# Reviewing a minibinder against an Acidiphilium peptidase domain

The starting design was an 84-residue minibinder that laid its first helix across a set of target strands and paired its second strand with a target loop. The target was a peptidase S24/S26A/S26B/S26C domain-containing protein from an unclassified Acidiphilium, possibly just one domain of it. Every structure, gain, loss and tie described here was computed rather than measured.

Target sequence: MEGPIDLSEILDLRRPSRYPVRVAGDALARRGILSGDILIADAATPPAPGKVAVVMLAGDVLVAQLAWRNGQWQLLSGRAGTEPVPVEGDDAEIWAIITGLVRTQV

Starting binder sequence: SRKEIILERKPEVHGLIQQIKDLVAEYAELSENPEDVSMKAKKFIDEDGDKMILLTITAPESMMEEMFEDIVRLMKKNGVYLQN

Structure prediction before any mutation:
Amino acid sequence: MEGPIDLSEILDLRRPSRYPVRVAGDALARRGILSGDILIADAATPPAPGKVAVVMLAGDVLVAQLAWRNGQWQLLSGRAGTEPVPVEGDDAEIWAIITGLVRTQV
Amino acid sequence: SRKEIILERKPEVHGLIQQIKDLVAEYAELSENPEDVSMKAKKFIDEDGDKMILLTITAPESMMEEMFEDIVRLMKKNGVYLQN
């Protein structure tokens, strides 16, 4: 028996490495992540292929799905036919991994 | 109109930067020209060798005062204070 549901416990929000991210746009819709969703990011979770990450890239801070190819991380596009973008150089950095999702607009 | 914020480049500030980005995006959604309201981030190393992030906030003058006051409020809530 699991007791009462406690969202702060389920989402592990007491960790200082965790923070909310609001989703804008539909680039991750094929991943089931919709505009208006709130994602829980964790800066202490290591990157892995297939995970969704918060990434600094080309002056932006954005959310994208990771792939590992040719010895480097790449960001997958949410649109067919669009090339993956390498996570490399001084203007690119993985900041956190998405560990949870909250949707209040059902 | 343009404002700059300089922060140490540490994982502890990523959450604050995300909150600032999300706040700027909310203001952009309220603007007649959302493309005029933005935040850009740039990594750099200062003259002492410390890893830093420069945030550049762009918005119409009529919106900037209110928006930047909200940004300063977020920074104070996270223990970060602007000088002058």

On the binder's first helix, H14, I17 and Q18 covered target Y19, V21 and W95, while K21 engaged target V61, and D22 and E26 met target R22. On the second strand, K40 and A41 held the target's G59–D60 turn, and K43 reached target M56, D90 and E93. Binder I53, on the third strand, rested on target W95.

Each step made two substitutions in the binder and was compared with the baseline, the best design up to that point.

## Step 1: H14Q and A41Y

Binder H14 lay against target Y19 and W95, and A41 shared a backbone hydrogen bond with target G59. The variant was predicted to bind more weakly and was dropped.

Q14 added hydrogen bonds to both aromatic residues, Y41 spread over target M56 and G59–V61, and binder R9 gained a salt bridge to target E93. However, binder K21 and D22 lost their hydrogen bonds to the target backbone, so the bulky tyrosine may have nudged the helix away.

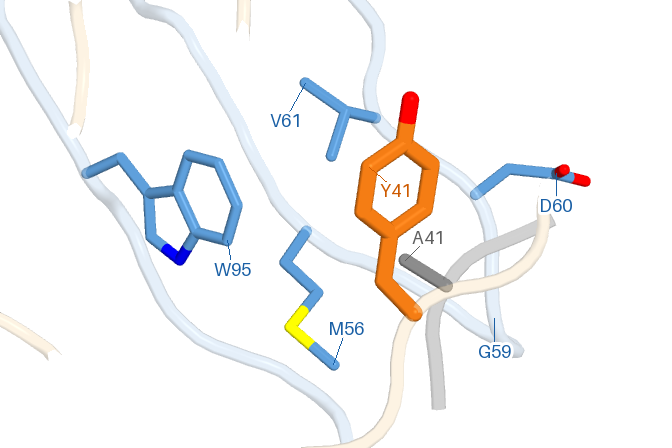
A41Y beside target M56, G59, D60, V61 and W95, with the old side chain gray, the new one orange and target residues blue. These views use one predicted model apiece and draw its polar contacts as dashes; the text follows the consensus of the predictions, so the two can differ.

## Step 2: G15K and K40M

Binder G15 only grazed target Y19, whereas K40 leaned on target G59 and formed a salt bridge with D60. With both replaced, the design was predicted to bind more weakly and was set aside.

No reliable binding pose emerged. Methionine could not preserve the salt bridge, a possible cost, but the added lysine may also have mattered.

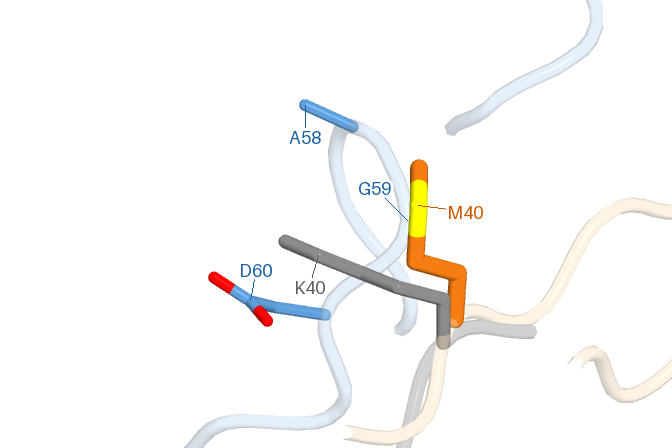
K40M near target A58, G59 and D60.

## Step 3: M39L and K42L

Both positions lay on the binder's second strand, M39 brushing target G59 and D60, and K42 brushing M56. This pair was predicted to bind about as tightly as the baseline, which stayed in place.

The binder docked differently, with L42 against target P47, W73, V87 and I94, and L39 making no lasting contact. The tie therefore said little about leucine at the original site.

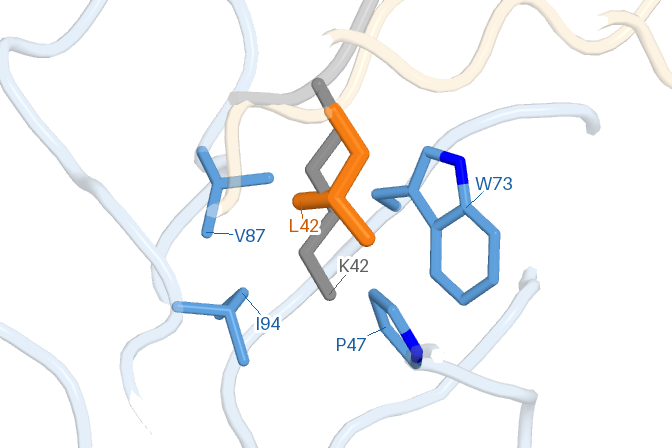
K42L with target P47, W73, V87 and I94, the old binder superimposed on the new pose.

## Step 4: A41S and K42R

Binder A41 supplied the backbone link to target G59, and K42 hardly reached M56. The result was predicted to bind much more weakly and was discarded.

It had no dependable pose. Serine pairs its backbone as alanine does, and arginine keeps lysine's charge, so the contacts did not explain so large a loss.

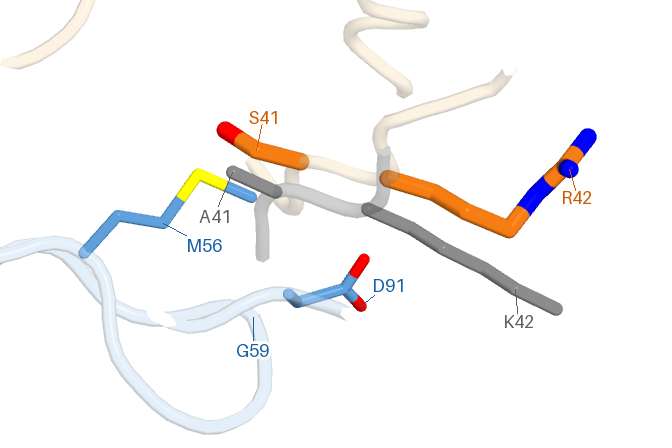
A41S and K42R near target M56, G59 and D91.

## Step 5: A41M and I53S

Binder A41 paired with target G59, while I53 sat on the W95 ring. The variant was predicted to bind far more weakly, leaving the baseline unchanged.

No convincing pose was found. Serine probably left the tryptophan with less nonpolar cover, and methionine may have crowded the strand pairing.

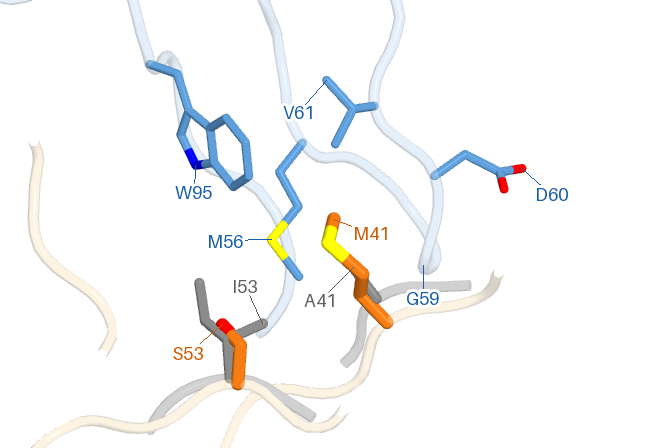
A41M and I53S near target M56, G59, D60, V61 and W95.

## Step 6: K21S and K42S

Binder K21 lay on target V61 and hydrogen-bonded to its backbone, while K42 was marginal to M56. The double serine was predicted to bind more weakly and was not kept.

Neither serine held a steady contact, and binder D22 and E26 lost their polar links to target R22. Serine was presumably too short to reach target V61, which may have loosened that end of the helix.

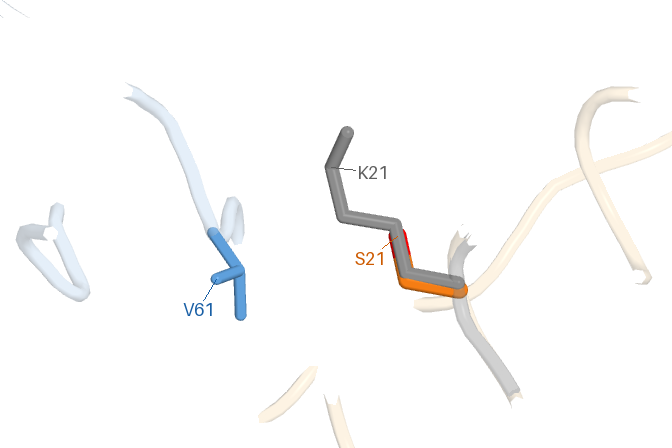
K21S beside target V61.

## Step 7: I17K and E26Y

Binder I17 rested on target W95, and E26 formed a salt bridge with target R22. This design was predicted to bind much more weakly and was rejected.

It settled into no trustworthy pose. Burying a charge where isoleucine had covered the tryptophan was a plausible cause, though the tyrosine's share was unknown.

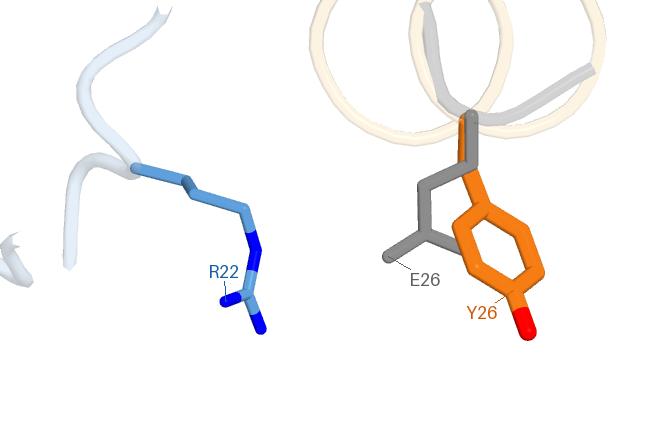
E26Y near target R22, the variant superimposed on the earlier pose.

## Step 8: H14D and K42V

Binder H14 contacted target Y19 and W95, and K42 skimmed M56. The pair was predicted to bind more weakly, so the starting design remained the baseline.

The pose was uncertain. A short, charged aspartate seemed a poor partner for two aromatic rings, although it was not tested alone.

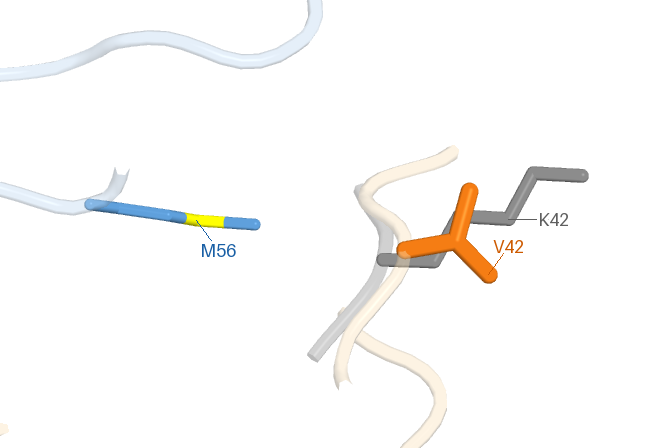
K42V near target M56, the variant superimposed on the earlier pose.

## Step 9: Q18W and E26R

Binder Q18 lay over target Y19 and V21, and E26 paired with the charge of target R22. The variant was predicted to bind more tightly and became the baseline.

W18 nestled among target V21, V54, V61, L62 and V63 and hydrogen-bonded to the R22 backbone. R26 made no steady contact, and binder D22 and K40 lost their polar links to target R22 and D60. An indole suits a hydrophobic patch with a backbone acceptor at its rim, making W18 the likelier contributor, though it was not isolated.

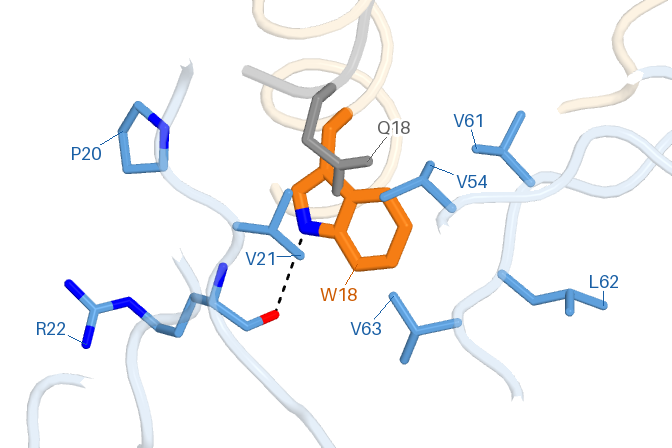
Q18W among target P20, V21, R22, V54, V61, L62 and V63.

## Step 10: H14Q and G15Y

Binder H14 still touched target Y19 and W95, with G15 at the fringe of Y19. The design was predicted to bind about as tightly as the baseline and was not adopted.

Q14 kept both contacts and hydrogen-bonded to target Y19, while Y15 lay on target Y19 and P20. The added contacts brought no net benefit. Glutamine's apparent tolerance here also pointed, tentatively, to A41Y as the trouble in step 1.

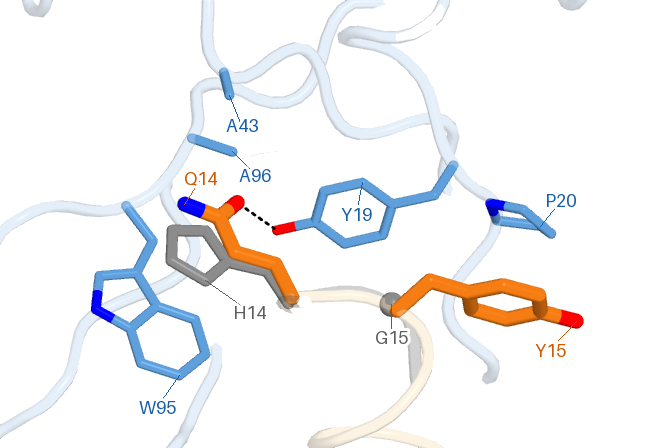
H14Q and G15Y near target Y19, P20, A43, W95 and A96.

## Step 11: P11Y and H14Y

Binder P11, early in the first helix, scarcely met target A43, and H14 lay against Y19 and W95. The two tyrosines gave a design predicted to bind more tightly, and both were carried forward.

Y11 covered target S17, A43 and A44, while Y14 added A43 to the existing aromatic contacts. Binder K40 regained its salt bridge to target D60, and A41 now touched target M56. The broad rings probably extended the buried surface, but their effects could not be separated.

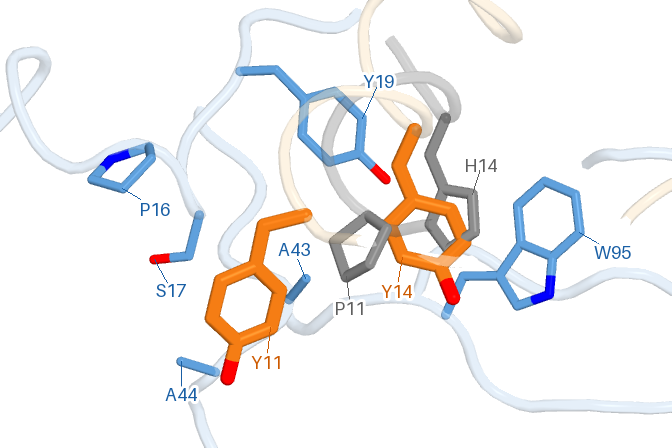
H14Y and P11Y near target P16, S17, Y19, A43, A44 and W95.

## Step 12: K43N and I53L

In this baseline, binder K43 touched target M56 and D90 and hydrogen-bonded to the A92 backbone, while I53 rested on W95. The variant was predicted to bind more weakly and was dropped.

L53 retained its contact. N43 kept target M56 and hydrogen-bonded to E93, but no longer reached D90 or A92. A short, neutral side chain likely suited this acidic loop less well.

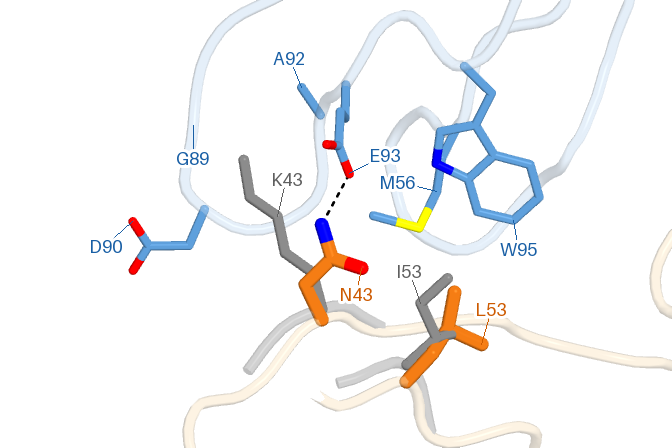
K43N and I53L near target M56, G89, D90, A92, E93 and W95.

## Step 13: Y11E and K43R

Binder Y11 covered target S17, A43 and A44, and K43 engaged M56, D90 and A92. This combination was predicted to bind with roughly unchanged strength, so the baseline stood.

E11 kept only target S17. R43 lay on target M56 and E93, formed a salt bridge with E93 and hydrogen-bonded to the D90 backbone. A gain at one position may have offset a loss at the other.

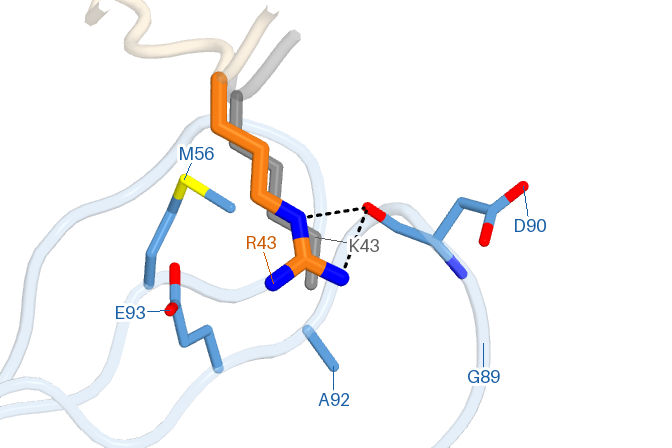
K43R beside target M56, G89, D90, A92 and E93.

## Step 14: K40A and K42S

Binder K40 contacted target G59 and formed a salt bridge with D60, whereas K42 barely met M56. Shortening both gave a design predicted to bind more weakly, which was not retained.

A40 only brushed target G59, and S42 remained marginal. The missing lysine contacts offered the simplest explanation, although K42S had also accompanied the loss in step 6.

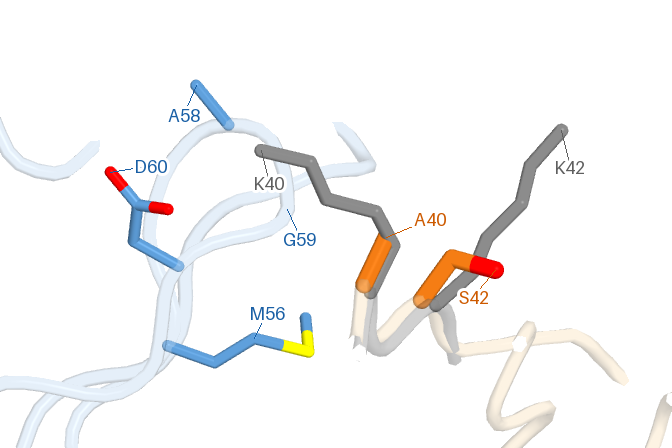
K40A and K42S near target M56, A58, G59 and D60.

## Step 15: E12Y and K21Q

Binder E12 grazed target P16, and K21 lay on target V61. The variant was predicted to bind far more weakly and was discarded.

No reliable pose remained. Both replacements of K21 had now accompanied losses, suggesting that lysine's reach or charge mattered, but the tyrosine could equally have been responsible.

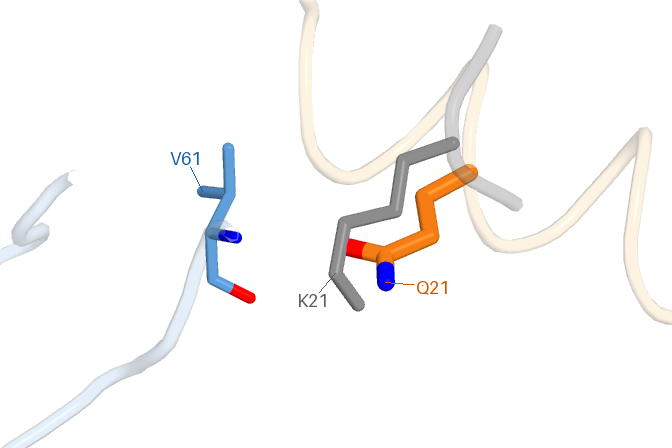
K21Q beside target V61.

## Step 16: Y11M and A41K

Binder Y11 sat on target S17, A43 and A44, while A41 touched M56 and paired with G59. The design was predicted to bind much more weakly and was set aside.

The binder shifted to another pose, with M11 on target P49, W68 and W73, and K41 forming a salt bridge with target E93. Lysine may have fitted poorly at the original strand pairing, where no replacement for alanine had fared well.

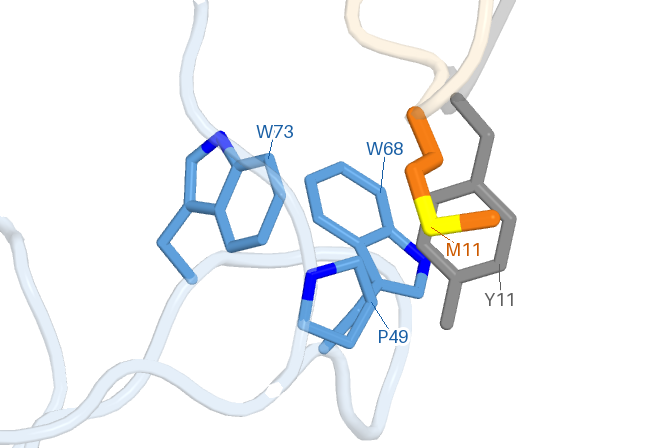
Y11M with target P49, W68 and W73, the old binder superimposed on the new pose.

## Step 17: E12Y and I17R

Binder E12 was peripheral to target P16, and I17 covered part of W95. This pair was predicted to bind far more weakly, and the baseline was kept.

No dependable pose emerged. As with I17K, a charge against the tryptophan may have been costly. E12Y had also appeared in step 15's large loss, however, so blame remained unclear.

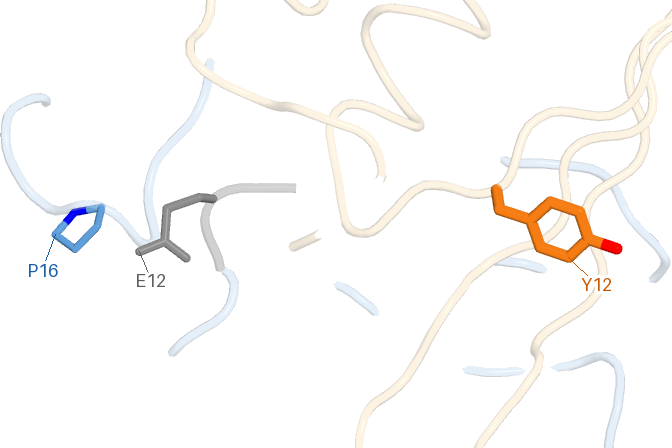
E12Y near target P16, the variant superimposed on the earlier pose.

## Step 18: R9H and K43R

Binder R9, in the loop before the first helix, formed a salt bridge with target E93, while K43 engaged M56, D90 and A92. The variant was predicted to bind more tightly and became the baseline.

H9 hydrogen-bonded to target E93. R43 formed a salt bridge with it, lay on target M56 and hydrogen-bonded to the backbones of G89, D90 and A92. Binder W18 and K21 regained hydrogen bonds to the target backbone, while Y11 lost target A44. Arginine's several donors probably suited the loop's carbonyls, and histidine may have eased competition for E93, though neither substitution was tested alone.

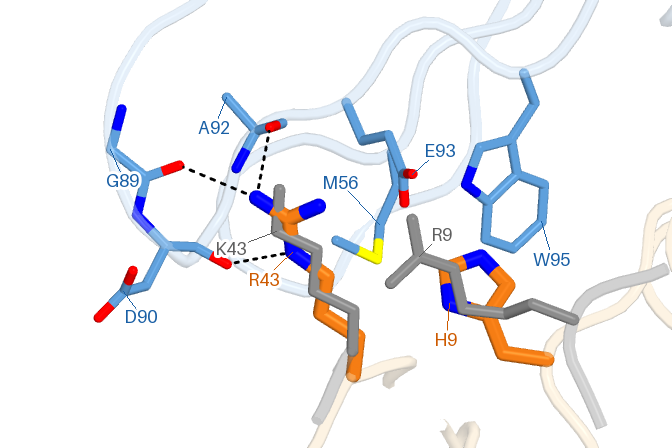
K43R and R9H near target M56, G89, D90, A92, E93 and W95.

## The resulting design

The best design came from step 18 and carried R9H, P11Y, H14Y, Q18W, E26R and K43R. It was predicted to bind much more tightly than the starting design, with a confidently modelled interface.

Final binder sequence: SRKEIILEHKYEVYGLIWQIKDLVARYAELSENPEDVSMKAKRFIDEDGDKMILLTITAPESMMEEMFEDIVRLMKKNGVYLQN

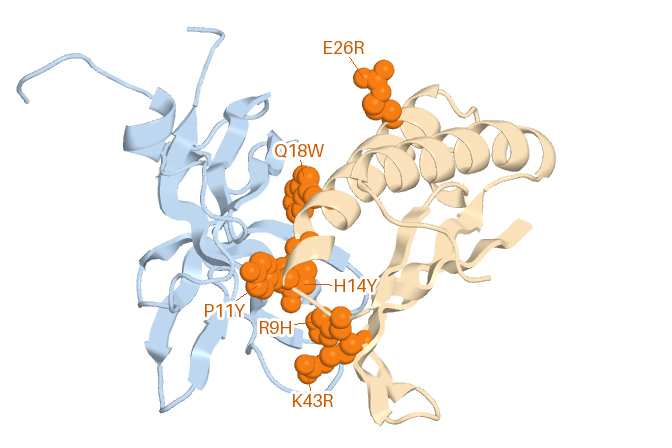
The final complex, with the target pale blue, the binder pale orange and side chains that differ from the start as orange spheres.

## What this target wants

Because substitutions came in pairs, these preferences are inferences. The predictions favor aromatic side chains along the binder's first helix: tryptophan at 18 for the patch around target V21, V54 and V61–V63, and tyrosines at 11 and 14 over target S17, Y19, A43 and W95. They favor nonpolar binder residues at 17 and 53 against target W95, and lysine at 21 reaching target V61.

On the binder's second strand, they favor lysine at 40 and a small alanine at 41 beside target G59. Arginine at 43 suits the acidic target loop and strand spanning G89–E93, with binder histidine 9 alongside. The salt bridge from binder position 26 to target R22 appears dispensable.

The predictions disfavor charges at binder position 17, aspartate at 14, replacement of A41, shorter neutral side chains at 21, 40 or 43, and possibly tyrosine at 12.